Design review of a minibinder against an archease domain-containing protein

The target was a bacterial archease domain-containing protein.

Target sequence: MNQPTTHVSQTETAQVRWEHFPHQADMGVRGIGPTKEAAFEQAAMALTAVITNPESVRPVEAVSITCDAPDDELLLVDWLNALVYEMATRNMLFGRFAVQIHDHRLQATAWGEPVDVARHQPAVEVKGATYTALSVKEEQEPEGCWIAQCVVDV

Starting binder sequence: RDISFEFEYEEDEDGNGTVTVTITVDGRTFEKDFELGPDIPPWKRRKFRDAGNEEPLEELAKYFEERAEEFLDENDSIEDAMEEIYEYLDELFQ

All structures and binding effects here were computed rather than measured, so they may be mistaken.

Round 1 tested L60V in the binder's second helix, and it was likely a large setback. L60 had rested against the target's Y131, whereas the valine variant could not be placed reliably on the target. Valine is shorter than leucine and less suited to a helix, so either lost reach or a less stable helix could have been responsible. The starting design remained the parent sequence.

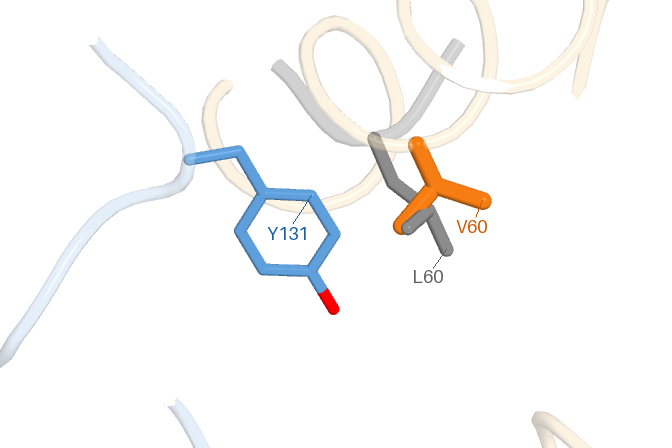
L60V beside target Y131, with the old side chain in gray, the new one in orange and the target in blue. Only one of the repeated predictions is pictured each time, with dashes for its possible hydrogen bonds; the text counts only contacts that most of the models share.

With L92Q in place in round 2, predicted binding fell. L92, in the binder's third helix, had lain against the target's P70, and again the variant had no dependable bound structure. A proline ring offers a nonpolar surface, which probably made a poor partner for glutamine's amide. Leucine was retained.

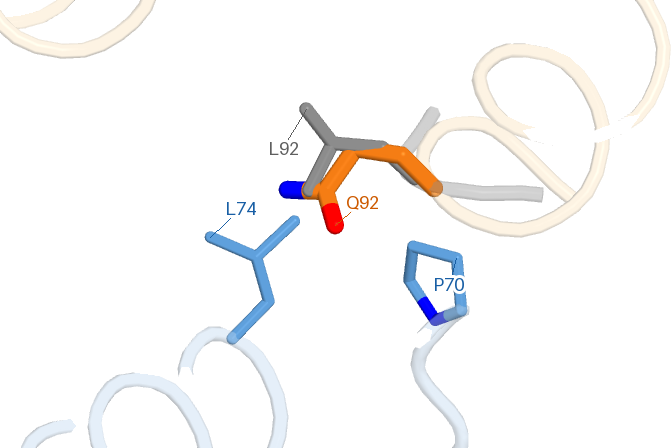
L92Q with target residues P70 and L74.

Round 3 combined W43L in the first helix with L60W in the second, and the takeaway was that predicted binding deteriorated sharply. The binder's W43 had spanned target C67, N81, A82 and Y85, while its L60 had met target Y131. The variant's position was too uncertain to read new contacts. Removing a broad ring at one site or crowding the other could each have hurt, but their effects could not be separated. Neither mutation was kept.

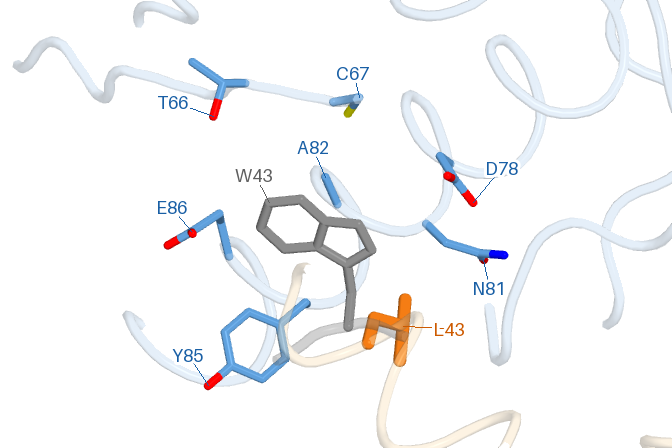
W43L among target residues including C67, N81, A82 and Y85.

After P56E and E91R in round 4, the binder was predicted to bind much tighter. In the third helix, E91 had only leaned on target P70. Arginine kept that contact, added one with target A69, formed a salt bridge with target D68 and hydrogen-bonded to the target backbone at A69 and D103. Its long, positive side chain appeared well matched to this acidic patch.

In the second helix, P56 had grazed target Y131, and the new glutamate sat near the like charge of target D153. That contact offered no obvious benefit, though replacing proline may have steadied the helix. At target D78, the binder's W43 gained a hydrogen bond and its K44 lost a salt bridge. Neither mutation could be credited alone, and both entered the parent sequence.

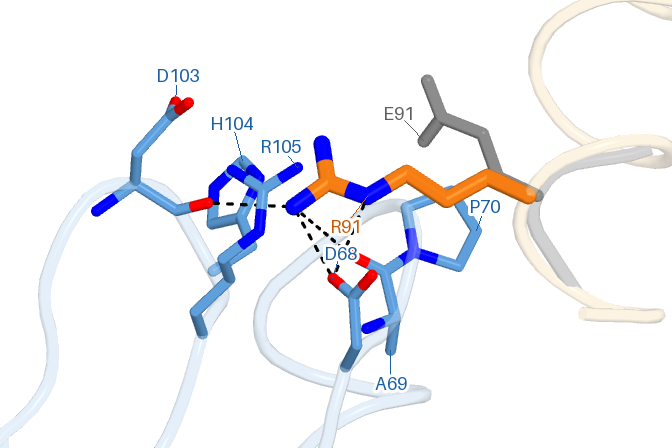
E91R with target residues including D68, A69, P70 and D103.

Round 5 paired Y88I with R91F, both in the third helix, and this was likely a major setback. Y88 had contacted target P70 and D71, but isoleucine reached only P70. Phenylalanine lay over target D68, A69 and P70 without arginine's salt bridge or backbone hydrogen bonds. Nonpolar coverage seemed a poor substitute for polar pairing here, although each mutation's share of the loss was unknown. The pair was dropped.

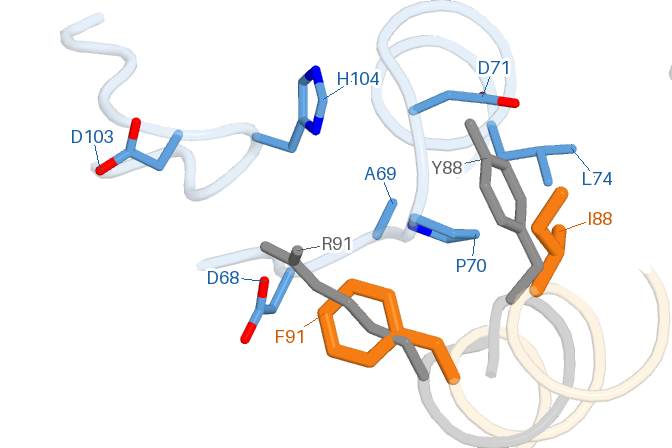
R91F and Y88I with target residues including D68, A69, P70 and D71.

With E59W in the second helix in round 6, modelled binding fell steeply. Glutamate had sat against target Y131, while tryptophan met target T132 instead. The binder's Y63 also lost touch with target L134, and a new salt bridge from binder R67 to target E73 did not compensate. The bulky ring may have disturbed how this helix sat on the target. E59 stayed.

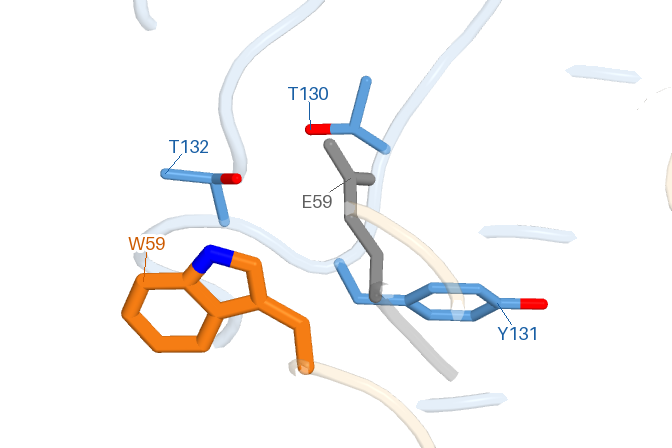
E59W with target residues T130, Y131 and T132.

The takeaway for E56F in round 7 was that computed binding deteriorated. The mutation removed a negative charge near target D153 and set an aromatic ring against target Y131, both of which looked favorable locally. Elsewhere, binder K44 regained its salt bridge to target D78, but hydrogen bonds from binder W43 to target D78 and from K44 to the target's D68 backbone disappeared. The contacts did not clearly explain the decline, and the parent sequence was unchanged.

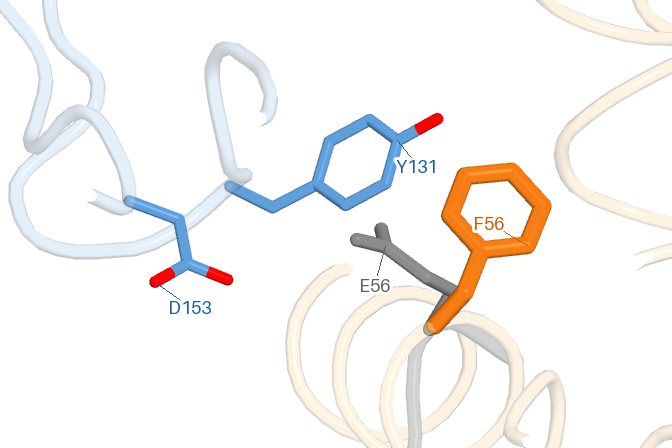
E56F with target residues Y131 and D153.

After E56D in round 8, the binder was expected to bind about as before. Aspartate held the same negative charge near target D153, and no other contacts changed. In this parent sequence, the exact length of the acidic side chain seemed to matter little. Glutamate was kept.

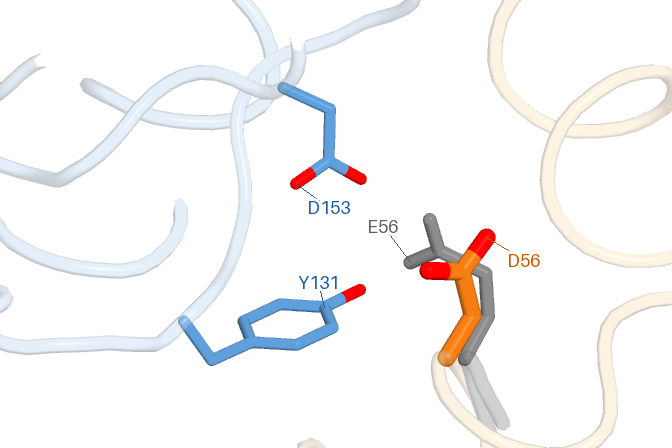
E56D with target residues Y131 and D153.

R67W, tested in the second helix in round 9, was likely a setback. Arginine had only brushed target E73 and L134, and tryptophan found no lasting partner. The binder's L92 also lost its contact with target P70. Arginine may have supplied useful positive charge near an acidic surface even without close pairing, and it was retained.

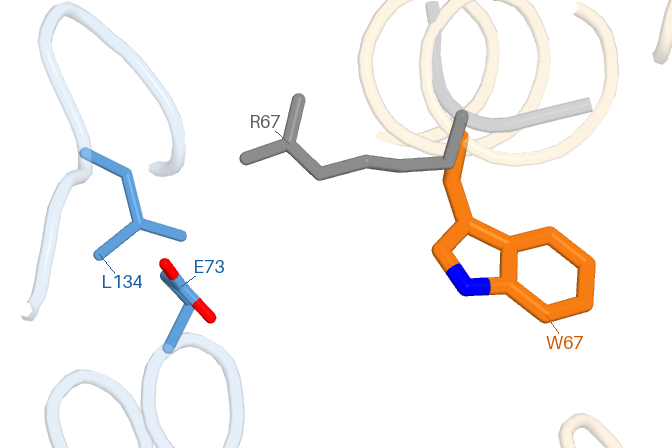
R67W with target residues E73 and L134.

With Y88L in place in round 10, predicted binding fell a long way. Like isoleucine earlier, leucine touched target P70 but no longer reached D71, and the binder's R91 also lost some contact with target A69. This single mutation showed that replacing the tyrosine was costly in the model even with R91 present. Its ring and hydroxyl probably served the proline and the aspartate together, as an aliphatic side chain could not. Y88 stayed.

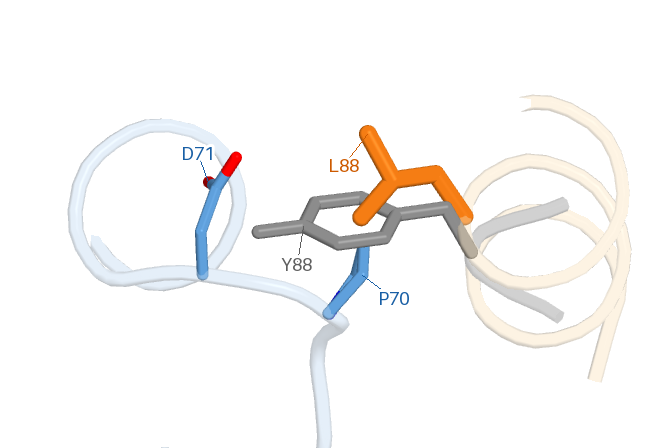
Y88L with target residues P70 and D71.

For Y63H in round 11, the takeaway was that predicted binding improved. From the second helix, tyrosine had hydrogen-bonded to target D71 and contacted target E73, L74 and L134. Histidine preserved all of these except the L134 contact. Meanwhile, binder E56 settled against target Y131, binder K44 recovered its salt bridge to target D78, and binder W43 gave up its D78 hydrogen bond and its contacts with target A82 and Y85. The smaller ring may have allowed a better overall fit while still bonding to D71. Y63H joined the parent sequence.

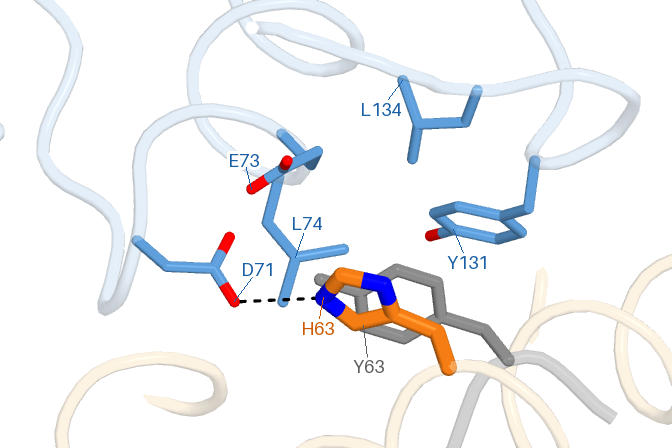
Y63H with target residues including D71, E73, L74 and L134.

After E59A in round 12, the binder was predicted to bind more loosely. Alanine still touched target Y131, and binder W43 regained target A82 and Y85, so the contacts gave no clear cause. Together with the tryptophan result, this suggested that glutamate's length or charge suited the position. The mutation was discarded.

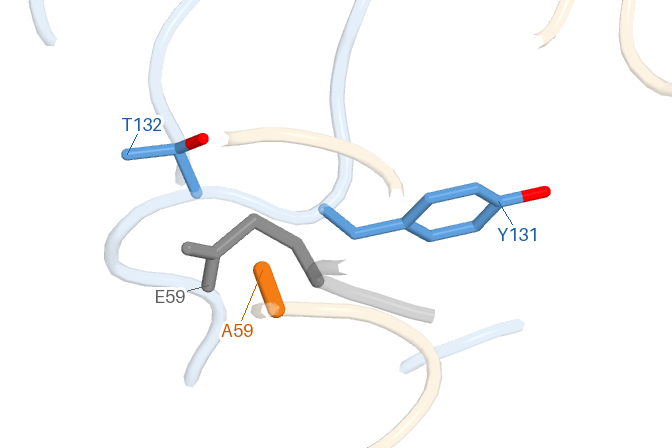
E59A with target residues Y131 and T132.

Round 13 repeated E56F, now alongside H63, and it was likely a large setback. In this parent sequence, E56 lay against both T130 and Y131 of the target, whereas phenylalanine met only Y131. Binder K47 also lost its hydrogen bond to the backbone of target A129. The penalty was greater than in round 7, perhaps because glutamate now had more contact to lose. E56 was retained.

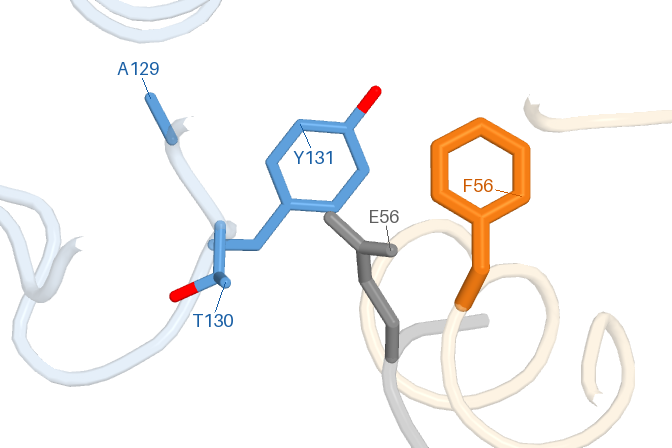
E56F with target residues A129, T130 and Y131.

With E54Q in place in round 14, expected binding stayed roughly level. Neither glutamate nor glutamine at this second-helix position made a persistent contact with the target, which probably explained why removing the charge mattered so little. The mutation was not carried forward.

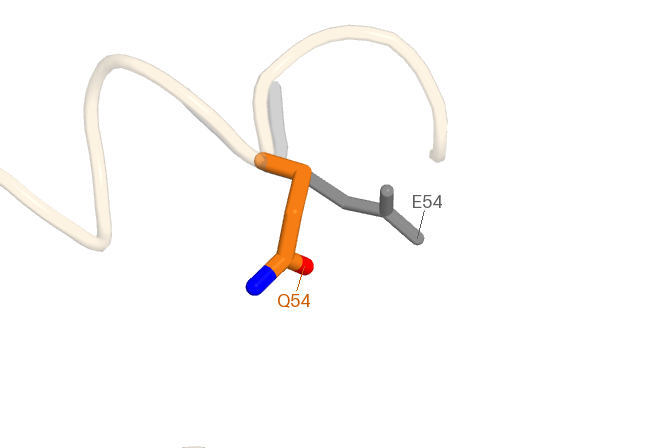
E54Q, with no target residue near enough to be drawn.

The takeaway for L60Y in round 15 was that modelled binding deteriorated. Tyrosine maintained leucine's contact with target Y131, but the binder's E56, one helical turn away, lost both T130 and Y131 of the target. New contacts elsewhere, including binder F64 with target L74, did not offset this. The larger ring may have displaced its neighbor. Since the smaller valine had also fared poorly, leucine seemed the best fit among the residues tried, and it stayed.

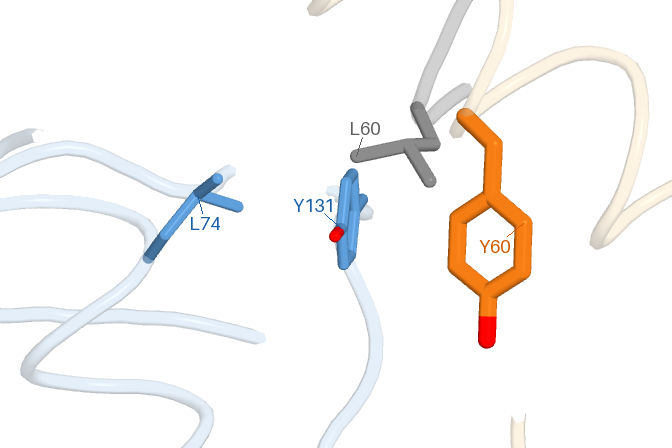
L60Y with target residues L74 and Y131.

After E56A in round 16, the binder was expected to bind far more loosely. Alanine lost target T130 and only skimmed Y131, although binder W43 and F64 gained contacts elsewhere. Alanine suits helices well, so helix stability alone was unlikely to explain glutamate's value. With phenylalanine disfavored twice and aspartate tolerated earlier, the position appeared to prefer an acidic side chain. The parent sequence kept E56.

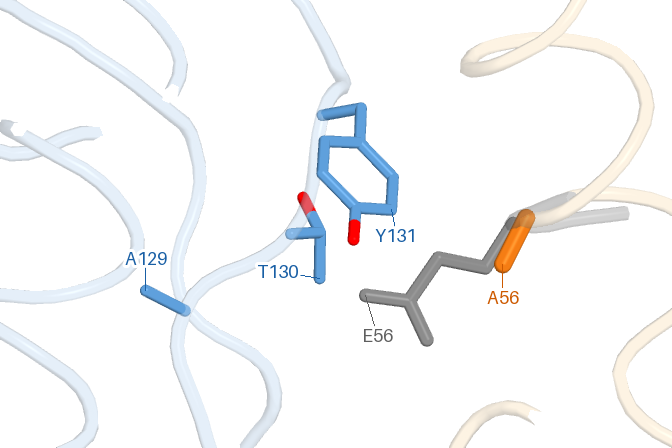
E56A with target residues A129, T130 and Y131.

L92F in round 17 was likely an improvement. Leucine had contacted target P70 alone, while phenylalanine reached both P70 and L74. The larger nonpolar side chain probably covered this hydrophobic patch more fully, consistent with the poor result for polar glutamine. Binder K47 lost its hydrogen bond to the target's A129 backbone, suggesting that this bond was dispensable. L92F was added to the parent sequence.

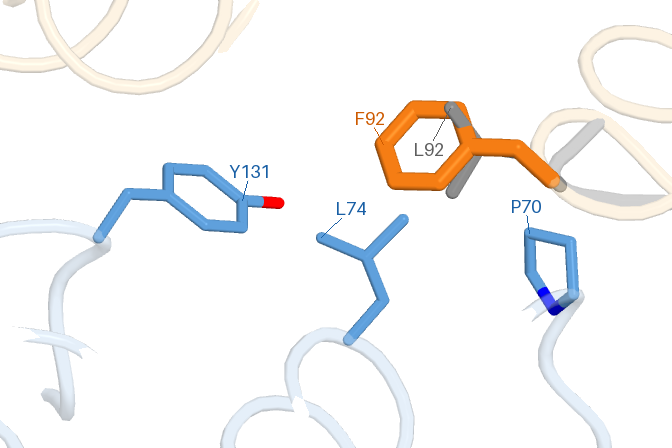
L92F with target residues P70, L74 and Y131.

With K44E in the first helix and R67L in the second in round 18, predicted binding fell. K44 had formed a salt bridge with target D78, and glutamate put a like charge there instead, though it also hydrogen-bonded to target Y131, as did binder K47. R67 had made a glancing contact with target D71, and leucine held no stable contact. Repulsion at D78 was a plausible cause, but replacing R67 had been costly before, so neither mutation could take the blame alone. Both were dropped.

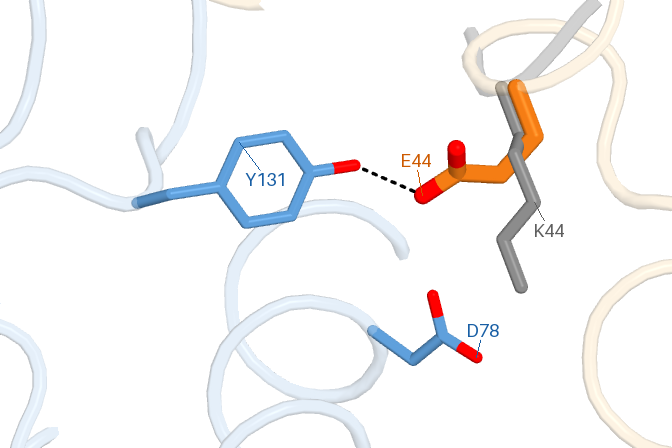
K44E with target residues D78 and Y131.

The best design overall came from round 17 and carried P56E, Y63H, E91R and L92F. It was predicted to bind far better than the starting design, and its interface was modelled with confidence.

Final binder sequence: RDISFEFEYEEDEDGNGTVTVTITVDGRTFEKDFELGPDIPPWKRRKFRDAGNEEELEELAKHFEERAEEFLDENDSIEDAMEEIYEYLDRFFQ

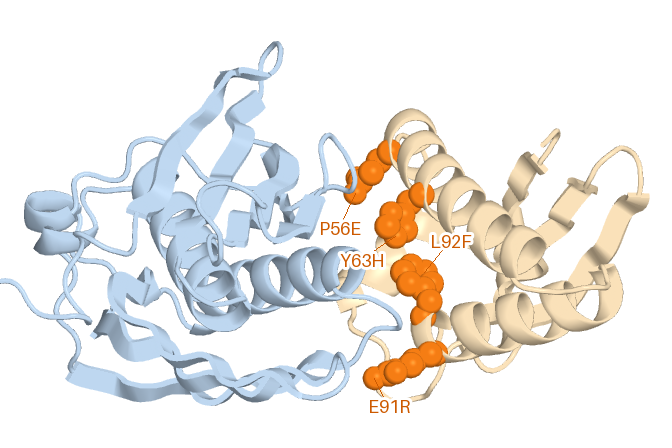
The whole final complex, with the target in pale blue, the binder in pale orange and the side chains that differ from the start as orange spheres.

Taken together, the predictions favored a binder that met the target's D68 to L74 stretch with both polar and nonpolar chemistry. On the binder's third helix, this meant arginine at 91 for target D68 and the backbone of A69 and D103, tyrosine at 88 for target P70 and D71, and phenylalanine at 92 for target P70 and L74. On the second helix, histidine was preferred to tyrosine at 63, where it hydrogen-bonded to target D71 and lay against E73 and L74. Around target Y131, the favored binder residues were an acidic side chain at 56, glutamate at 59 and leucine at 60. The first helix completed the interface with P42 against target Y85, W43 against target V77, D78 and N81, and K44 paired with target D78, although none of these binder residues was mutated alone.

The predictions argued against aliphatic replacements for the binder's Y88, glutamine at 92, alanine or a bulky aromatic at 56 or 59, valine or tyrosine at 60, and tryptophan at 67. Shrinking W43, reversing the charge of K44 and replacing R91 with phenylalanine also looked unfavorable, but only on the evidence of paired mutations. Added aromatic bulk was favored only at binder position 92, where it met a nonpolar patch of the target.